The target is a cupin domain-containing protein from Halobacterium.

Target sequence: MTASETASHVVRRASDVEYETVDAADGMRKGVLLDDSDGAPNFAMRRFVLESGASVPEHTNEVEHEQYVLAGEYTVGIEGETYEVSAGDSLLVPAGAVHWYENDGDEEGAFICVVPNGDDSIELVE

Starting binder sequence: QRRRRSAAVRRRMKILFAQARQIRRRMRRLRKQGKTKSKLYKKLAARLRKIRRKLRNLYPRLDDDI

Predicted starting complex, target first:
Amino acid sequence: MTASETASHVVRRASDVEYETVDAADGMRKGVLLDDSDGAPNFAMRRFVLESGASVPEHTNEVEHEQYVLAGEYTVGIEGETYEVSAGDSLLVPAGAVHWYENDGDEEGAFICVVPNGDDSIELVE
Amino acid sequence: QRRRRSAAVRRRMKILFAQARQIRRRMRRLRKQGKTKSKLYKKLAARLRKIRRKLRNLYPRLDDDI
Repeated sequence: MTASETASHVVRRASDVEYETVDAADGMRKGVLLDDSDGAPNFAMRRFVLESGASVPEHTNEVEHEQYVLAGEYTVGIEGETYEVSAGDSLLVPAGAVHWYENDGDEEGAFICVVPNGDDSIELVE
Repeated sequence: QRRRRSAAVRRRMKILFAQARQIRRRMRRLRKQGKTKSKLYKKLAARLRKIRRKLRNLYPRLDDDI
């Protein structure tokens, strides 16, 4: 067993990010920019791409999502309300909130999404 | 059997997504024409709501936090 790793800085170039298709969505790709494997223990920063015509069905998550829109114009539904978002907008999707996404525009959409690293953050009894 | 059910779910979702894409594109054209009060637009919206409900029921929880 080696000693605990010393935290180090990371600069990840955009061209080095690997994107994967999100299977439960249509036309969405996910790129993990920074997470705990890079030495960032508290949050994961992901970039999502919504192709023209993409959609993500209604769903919930156990953690909150903080988002910043990088590109495009698309629609986000949150708890029964509908919002059109565009580059520069910020969103908070609370834990447990029902939400969905659709890109009906002609251009690709993209957003940053930051979530707490959550698999080890079980409900602690206080 | 778990394998066959998973493949069947993925196939059904692809069909529903394709139908939803077609409906949403049609509705967008009608919106650009100012026809959001038309019978056709309302019928398409109702169909889309049904498809969205079916998709939610097939995949009530996504693996990726989105």

All structures and binding effects described here are predictions drawn from computer-generated models of the interface, and none has been measured.

The first design carries F17->Y. In the starting binder, which serves as the baseline, F17 of helix 1 rests against target A25, D26 and P57. If this mutation is applied, predicted binding drops sharply. No reliable bound arrangement emerges. Tyrosine adds only a hydroxyl, which suggests that the site lacks room or a hydrogen-bond partner for it.

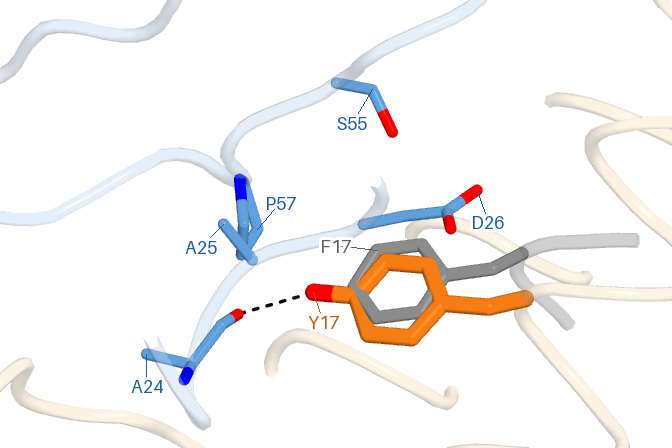
F17->Y beside target A24, A25, D26, S55 and P57, with the old side chain gray, the new one orange and target residues blue. Here and below, any dashes link polar atoms that lie close in one sampled model; the text follows the consensus of the predictions, so the two can differ.

R25->K alters a helix 1 arginine that has no persistent contact with the target. The design is probably indistinguishable from the baseline in predicted binding. Lysine also stays clear of the target, and keeping the charge at an unengaged position plausibly changes little. The mutation is not retained.

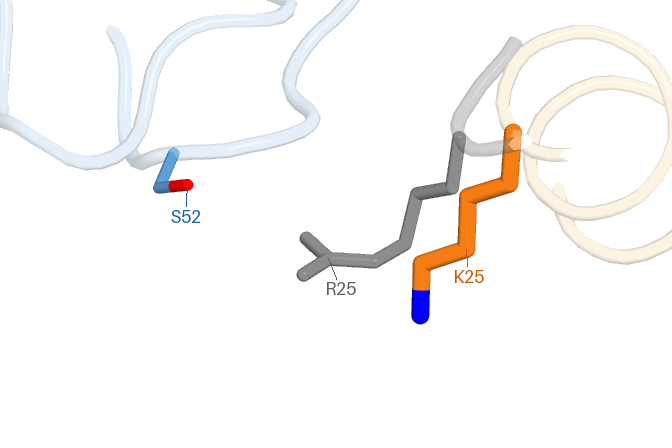
R25->K near target S52.

K32->M/R52->Y pairs a helix 1 position that is off the interface with a helix 2 arginine that forms a salt bridge to target E102. Predicted binding under these mutations is impaired. M32 remains unengaged, while Y52 lies against target P57 and the bridge is gone. Binder R21 also loses its hold on target S52 and G53, and binder R24 its packing on D104. The missing charge at 52 is a likely cause, although the mutations are not separated.

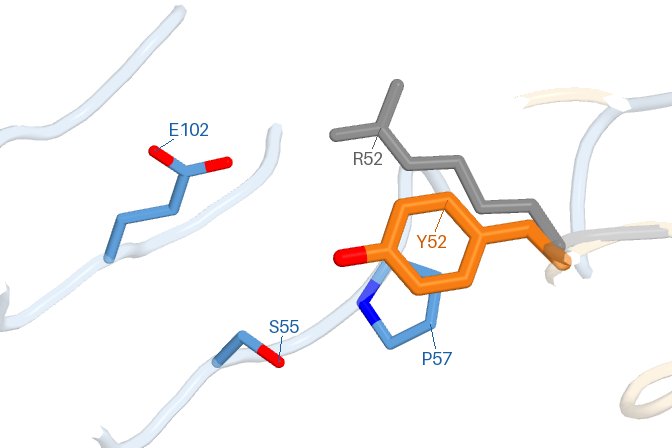
R52->Y with target S55, P57 and E102, the old binder overlaid on the new pose.

R24->T replaces a helix 1 arginine that bridges to target E102 and D104, packs against D104 and hydrogen-bonds to the G53 backbone. The modelled interaction loses much of its strength against the baseline, and the binder cannot be placed with confidence. Threonine is short and neutral, so it presumably can neither reach these acids nor complement their charge.

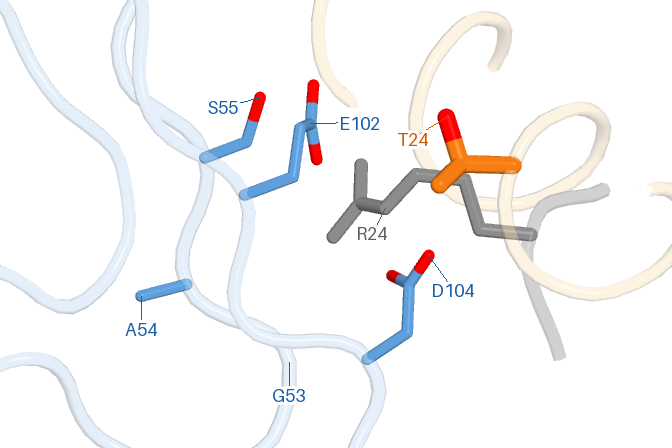
R24->T with target G53, A54, S55, E102 and D104.

R31->H/K32->Y changes two helix 1 residues, neither of which holds a steady contact with the target. The variant behaves in the model as a severely compromised binder, with no dependable docking. The contacts do not explain this. Removing positive charge from a binder facing an acidic target may matter, but neither mutation is tested alone.

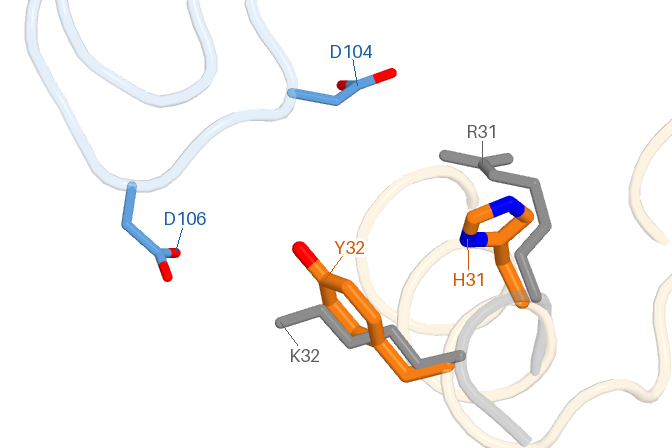
R31->H/K32->Y overlaid on the earlier design's pose, near target D104 and D106.

D65->N lies in the binder's C-terminal loop, where the D65 backbone hydrogen-bonds to target R46. According to the prediction, the variant binds no differently from the baseline. N65 keeps that bond and touches target H65, and binder I66 gains a backbone bond to target N61. A main-chain interaction probably depends little on the side chain's charge. D65 is kept.

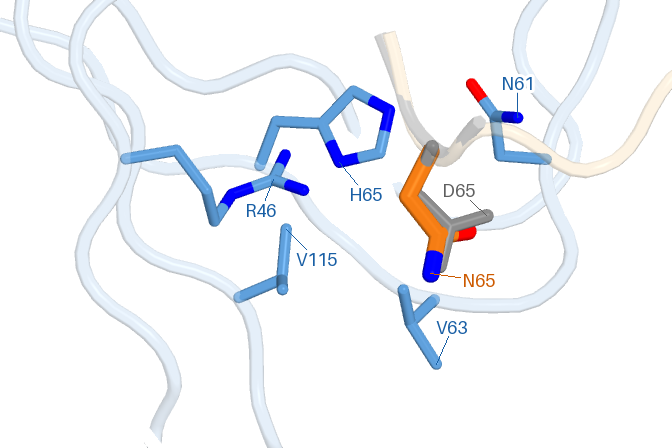
D65->N with target R46, N61, V63, H65 and V115.

R61->A shortens a helix 2 residue with no lasting target contact. With this mutation, predicted binding stays flat. A61 only grazes target T60 and N61, and binder R24 picks up a hydrogen bond to the A54 backbone. The arginine at 61 appears dispensable, but its removal offers no advantage and the baseline stands.

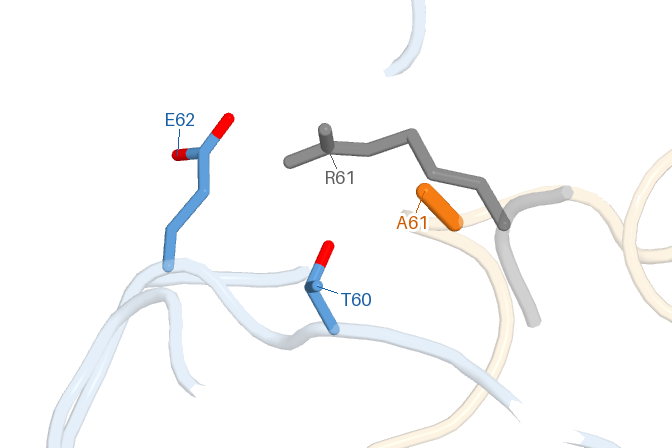
R61->A near target T60 and E62.

R52->I substitutes, on its own, the helix 2 arginine paired with target E102. The design is predicted to be far looser than the baseline, and its position on the target is uncertain. Isoleucine cannot form the salt bridge. Together with the tyrosine-containing design, this points to a need for a long, positive side chain here.

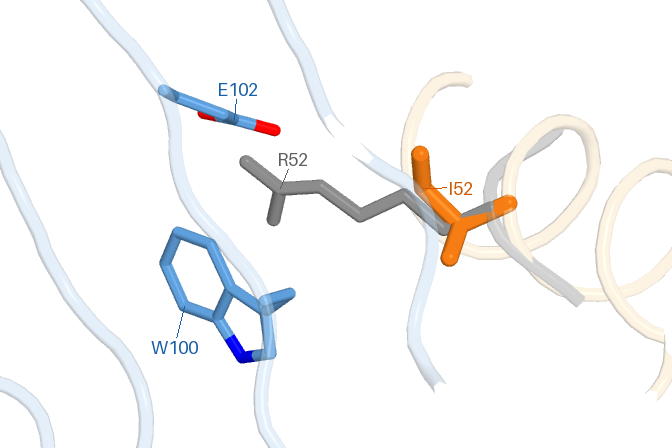
R52->I overlaid on the earlier design's pose, with target W100 and E102.

R61->W puts a large aromatic ring in place of the unengaged arginine in helix 2. Modelled binding to the target is impaired. W61 finds no stable partner, and the salt bridge from binder D64 to target K30 disappears. Because alanine is tolerated here, the cause is more likely the ring's bulk disturbing the neighbouring loop than the loss of charge.

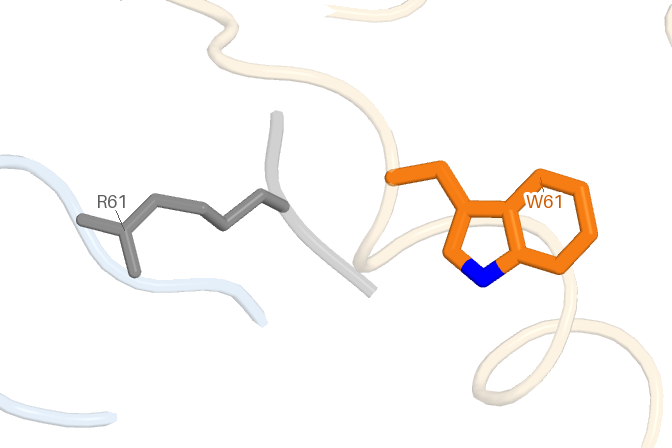
R61->W with the old binder overlaid on the new pose and no target residue close enough to be drawn.

M13->R/F17->Q makes two nonpolar residues of helix 1 polar. M13 sits against target A24, and F17 against A25, D26 and P57. The predicted interaction is much weaker than that of the baseline, and no credible complex forms. Polar groups are probably a poor cover for this alanine- and proline-lined patch, though the share of each mutation is unknown.

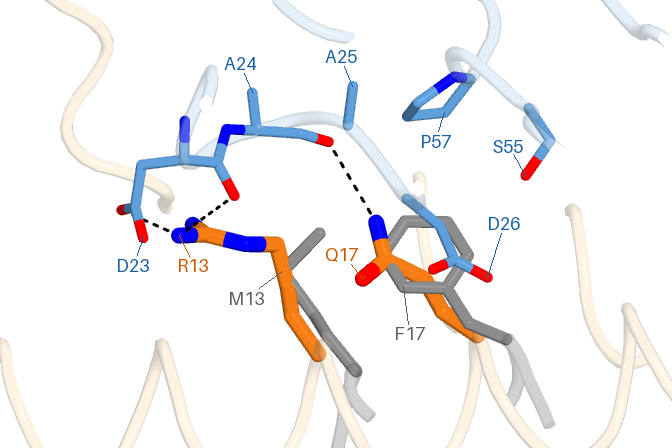
M13->R/F17->Q with target D23, A24, A25, D26, S55 and P57.

D64->E/I66->L makes two conservative changes in the C-terminal loop. D64 packs and forms a salt bridge with target K30. I66 nestles among target M28, F48, V56, H59 and Y101, with its backbone bonded to H99 and Y101. The variant behaves as an improved binder in the prediction and becomes the baseline.

E64 has no consistent contact, while L66 lies against target V22 and H59 and takes over from binder D65 the backbone bond to R46. Binder R24 gains a bond to the A54 backbone, and binder R24 and R28 both stop packing against D104. The loop may have settled more favorably, but the contacts give no clear reason, and neither mutation can be credited alone.

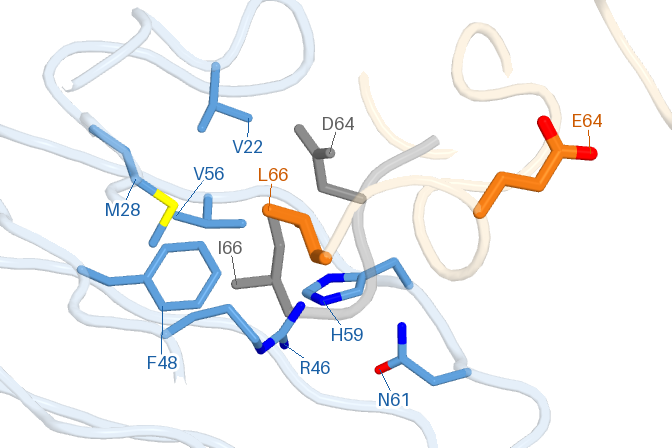
D64->E/I66->L with target V22, M28, R46, F48, V56, H59 and N61.

Y59->A removes a helix 2 ring that, in the current baseline, leans on target A24 and P57. According to the prediction, the variant binds better, and it is carried forward. A59 still touches A24, and binder L62 now reaches target D23. The smaller side chain may let the end of helix 2 sit closer to this target loop.

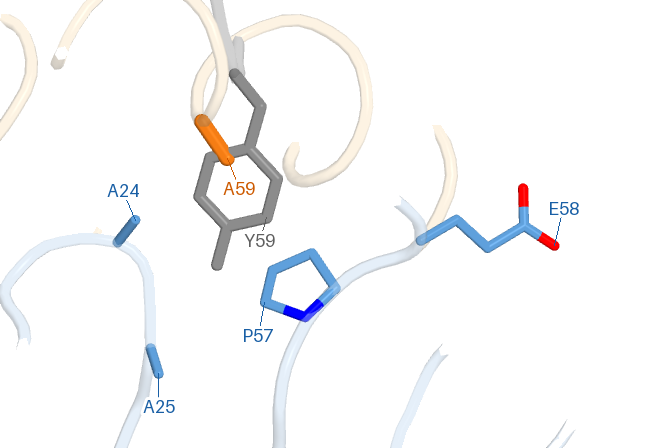
Y59->A with target A24, A25, P57 and E58.

L66->I restores the original terminal residue, replacing a leucine that contacts target V22 and H59 and bonds through its backbone to R46. With this mutation, predicted binding goes down. I66 holds no steady contact, and binder E64 and D65 lose the contacts they have by now made with target V22 and K30, respectively. The loop seems to come loose. Since isoleucine is well seated in the starting binder, the effect probably depends on the surrounding residues. L66 stays.

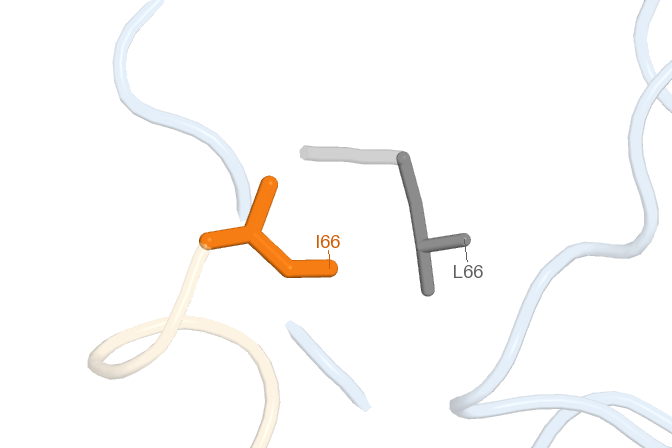
L66->I with the old binder overlaid on the new pose and no target residue near enough to be drawn.

R21->I replaces a helix 1 arginine that forms a salt bridge with target D26, packs against D26 and G53, and hydrogen-bonds to the S52 backbone. Predicted binding is far looser than the baseline's, with no well-defined bound position. An isoleucine side chain offers neither charge nor hydrogen-bond donors, so it likely leaves these target loops without an anchor.

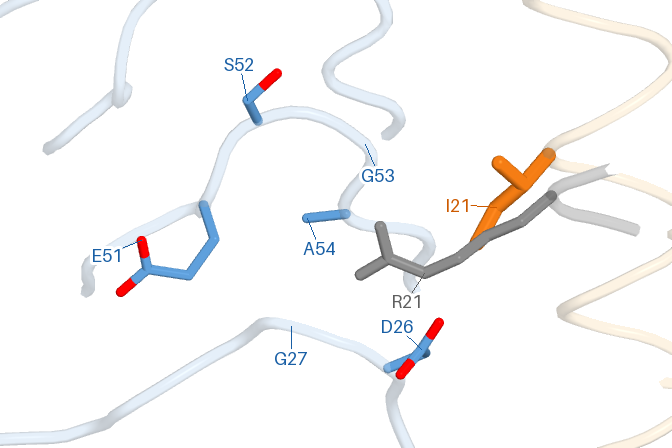
R21->I with target D26, G27, E51, S52, G53 and A54.

D65->N is next made on the current baseline, in which the D65 backbone bonds to target K30. Predicted binding is preserved. N65 makes the same bond, again suggesting that this position contributes through its main chain. The mutation is not adopted.

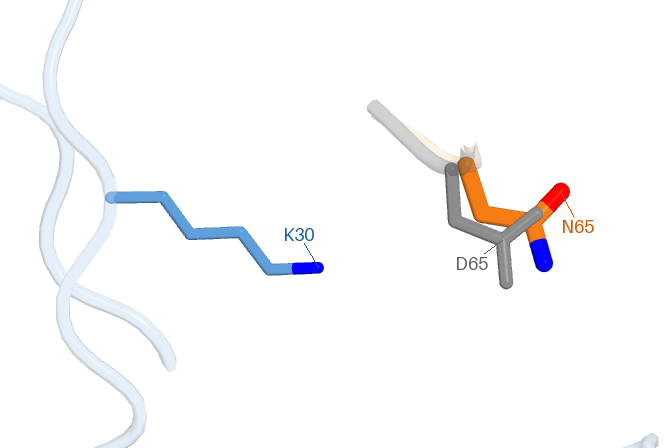
D65->N beside target K30.

R24->M exchanges the arginine that now bonds to the backbone of target G53 and A54, packs against E102, and bridges to E102 and D104. The computed interaction falls far below the baseline in strength, and docking is unreliable. Methionine supplies much of the length that threonine lacks, so the shared deficit is probably the charged, hydrogen-bonding guanidinium group.

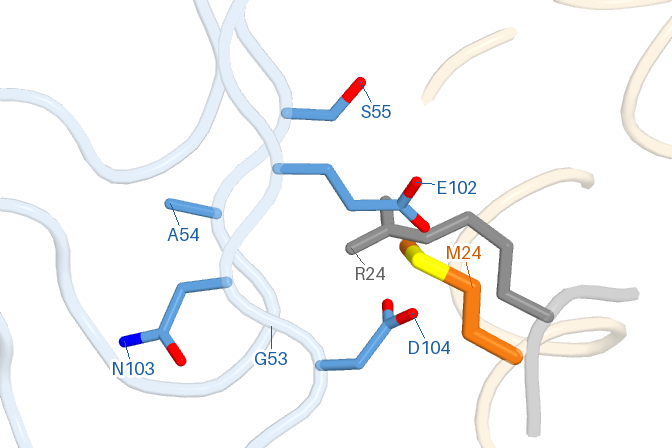
R24->M with target G53, A54, S55, E102, N103 and D104.

R21->P places proline in helix 1, at the arginine that links target D26 with S52 and G53. The variant is predicted to be a badly compromised binder, and no trustworthy placement is found. Like isoleucine, proline forfeits the salt bridge and the side-chain hydrogen bond, and it may also kink the helix.

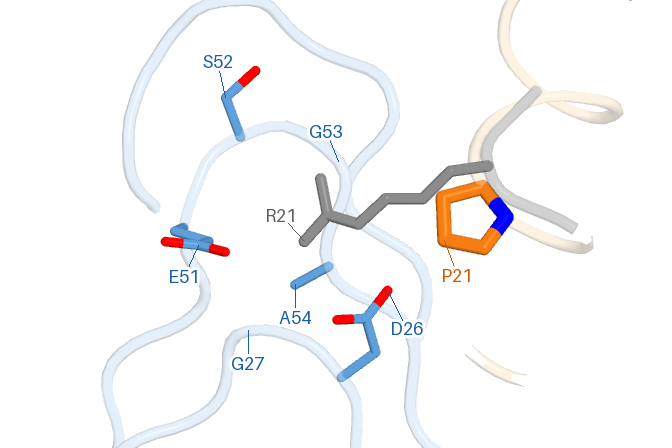
R21->P overlaid on the earlier design's pose, with target D26, G27, E51, S52, G53 and A54.

D65->Q/L66->I alters the end of the loop, where the backbones of D65 and L66 bond to target K30 and R46, respectively, and L66 touches V22 and H59. According to the prediction, the variant binds about as well as the baseline. Q65 keeps the K30 bond. I66 fits among target V22, M28, F48, V56 and H59, with backbone bonds to N61 and H65, while binder R24 no longer packs against E102. Given the result for L66->I alone, glutamine at 65 appears to help isoleucine seat. Neither mutation is retained.

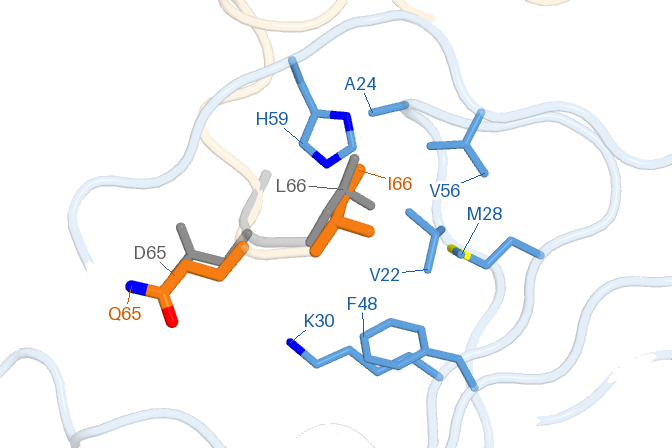
D65->Q/L66->I with target V22, A24, M28, K30, F48, V56 and H59.

R56->A truncates a helix 2 arginine that lies against target E58 and forms a salt bridge with it. When this mutation is applied, predicted binding goes up, and the design becomes the baseline. A56 merely brushes target P57, E58 and L124. The bridge may have been worth less than the space the arginine occupied, although the contacts do not establish this.

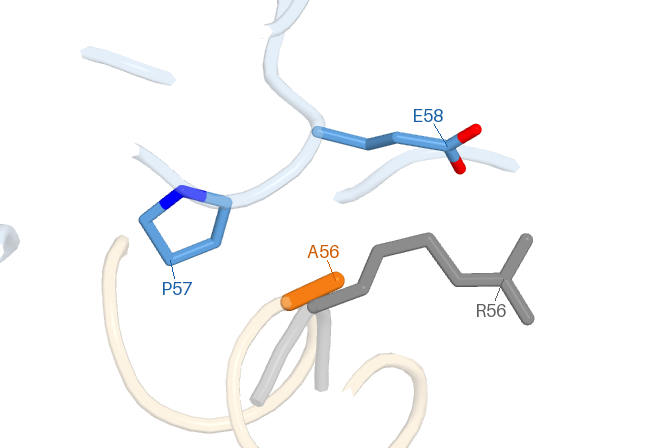
R56->A with target P57 and E58.

The best design overall carries R56->A/Y59->A/D64->E/I66->L. It is predicted to bind far better than the starting binder, and its interface is modelled with confidence.

Final binder sequence: QRRRRSAAVRRRMKILFAQARQIRRRMRRLRKQGKTKSKLYKKLAARLRKIRRKLANLAPRLDEDL

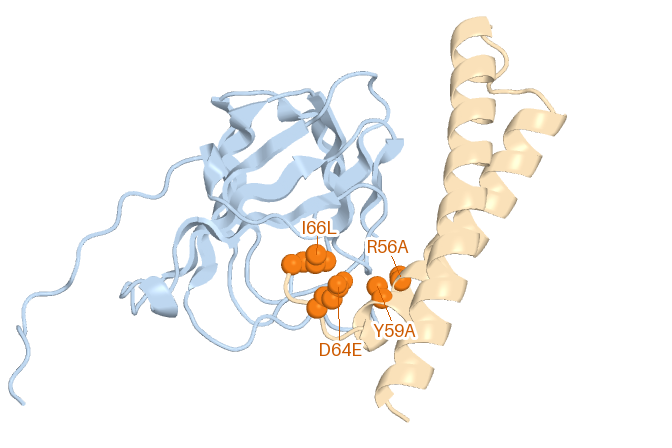
The whole final complex, with the target pale blue, the binder pale orange and side chains that differ from the start as orange spheres.

Against this target, the predictions favor long, positive side chains directed at acids and nearby backbone groups. Binder R21 serves target D26 and S52, R24 serves E102, D104, G53 and A54, and R52 serves E102. Every uncharged replacement tried at these positions lowers predicted binding. In the final model, binder R10 also pairs with target D23 and R28 with D106, though neither is tested by mutation.

The patch around target A24, A25 and P57 favors nonpolar cover, supplied by binder M13, F17, L55 and L62. Position 17 appears exacting, since even tyrosine is strongly disfavored. At binder positions 56 and 59 the predictions prefer alanine, even at the cost of a salt bridge or an aromatic contact. With both alanines in place, binder P60 lies against target I122, E123 and L124.

The binder's C-terminal loop is best ended with an aliphatic residue near target V22 and H59. Leucine is favored over isoleucine beside E64 and D65, but isoleucine does comparably when paired with Q65. Position 65 accepts asparagine and seems to act mainly through its backbone. The predictions argue against a bulky ring at binder position 61, polar residues at 13 and 17 together, and the combination R31->H/K32->Y, which shows that residues without direct target contacts are not always free to change.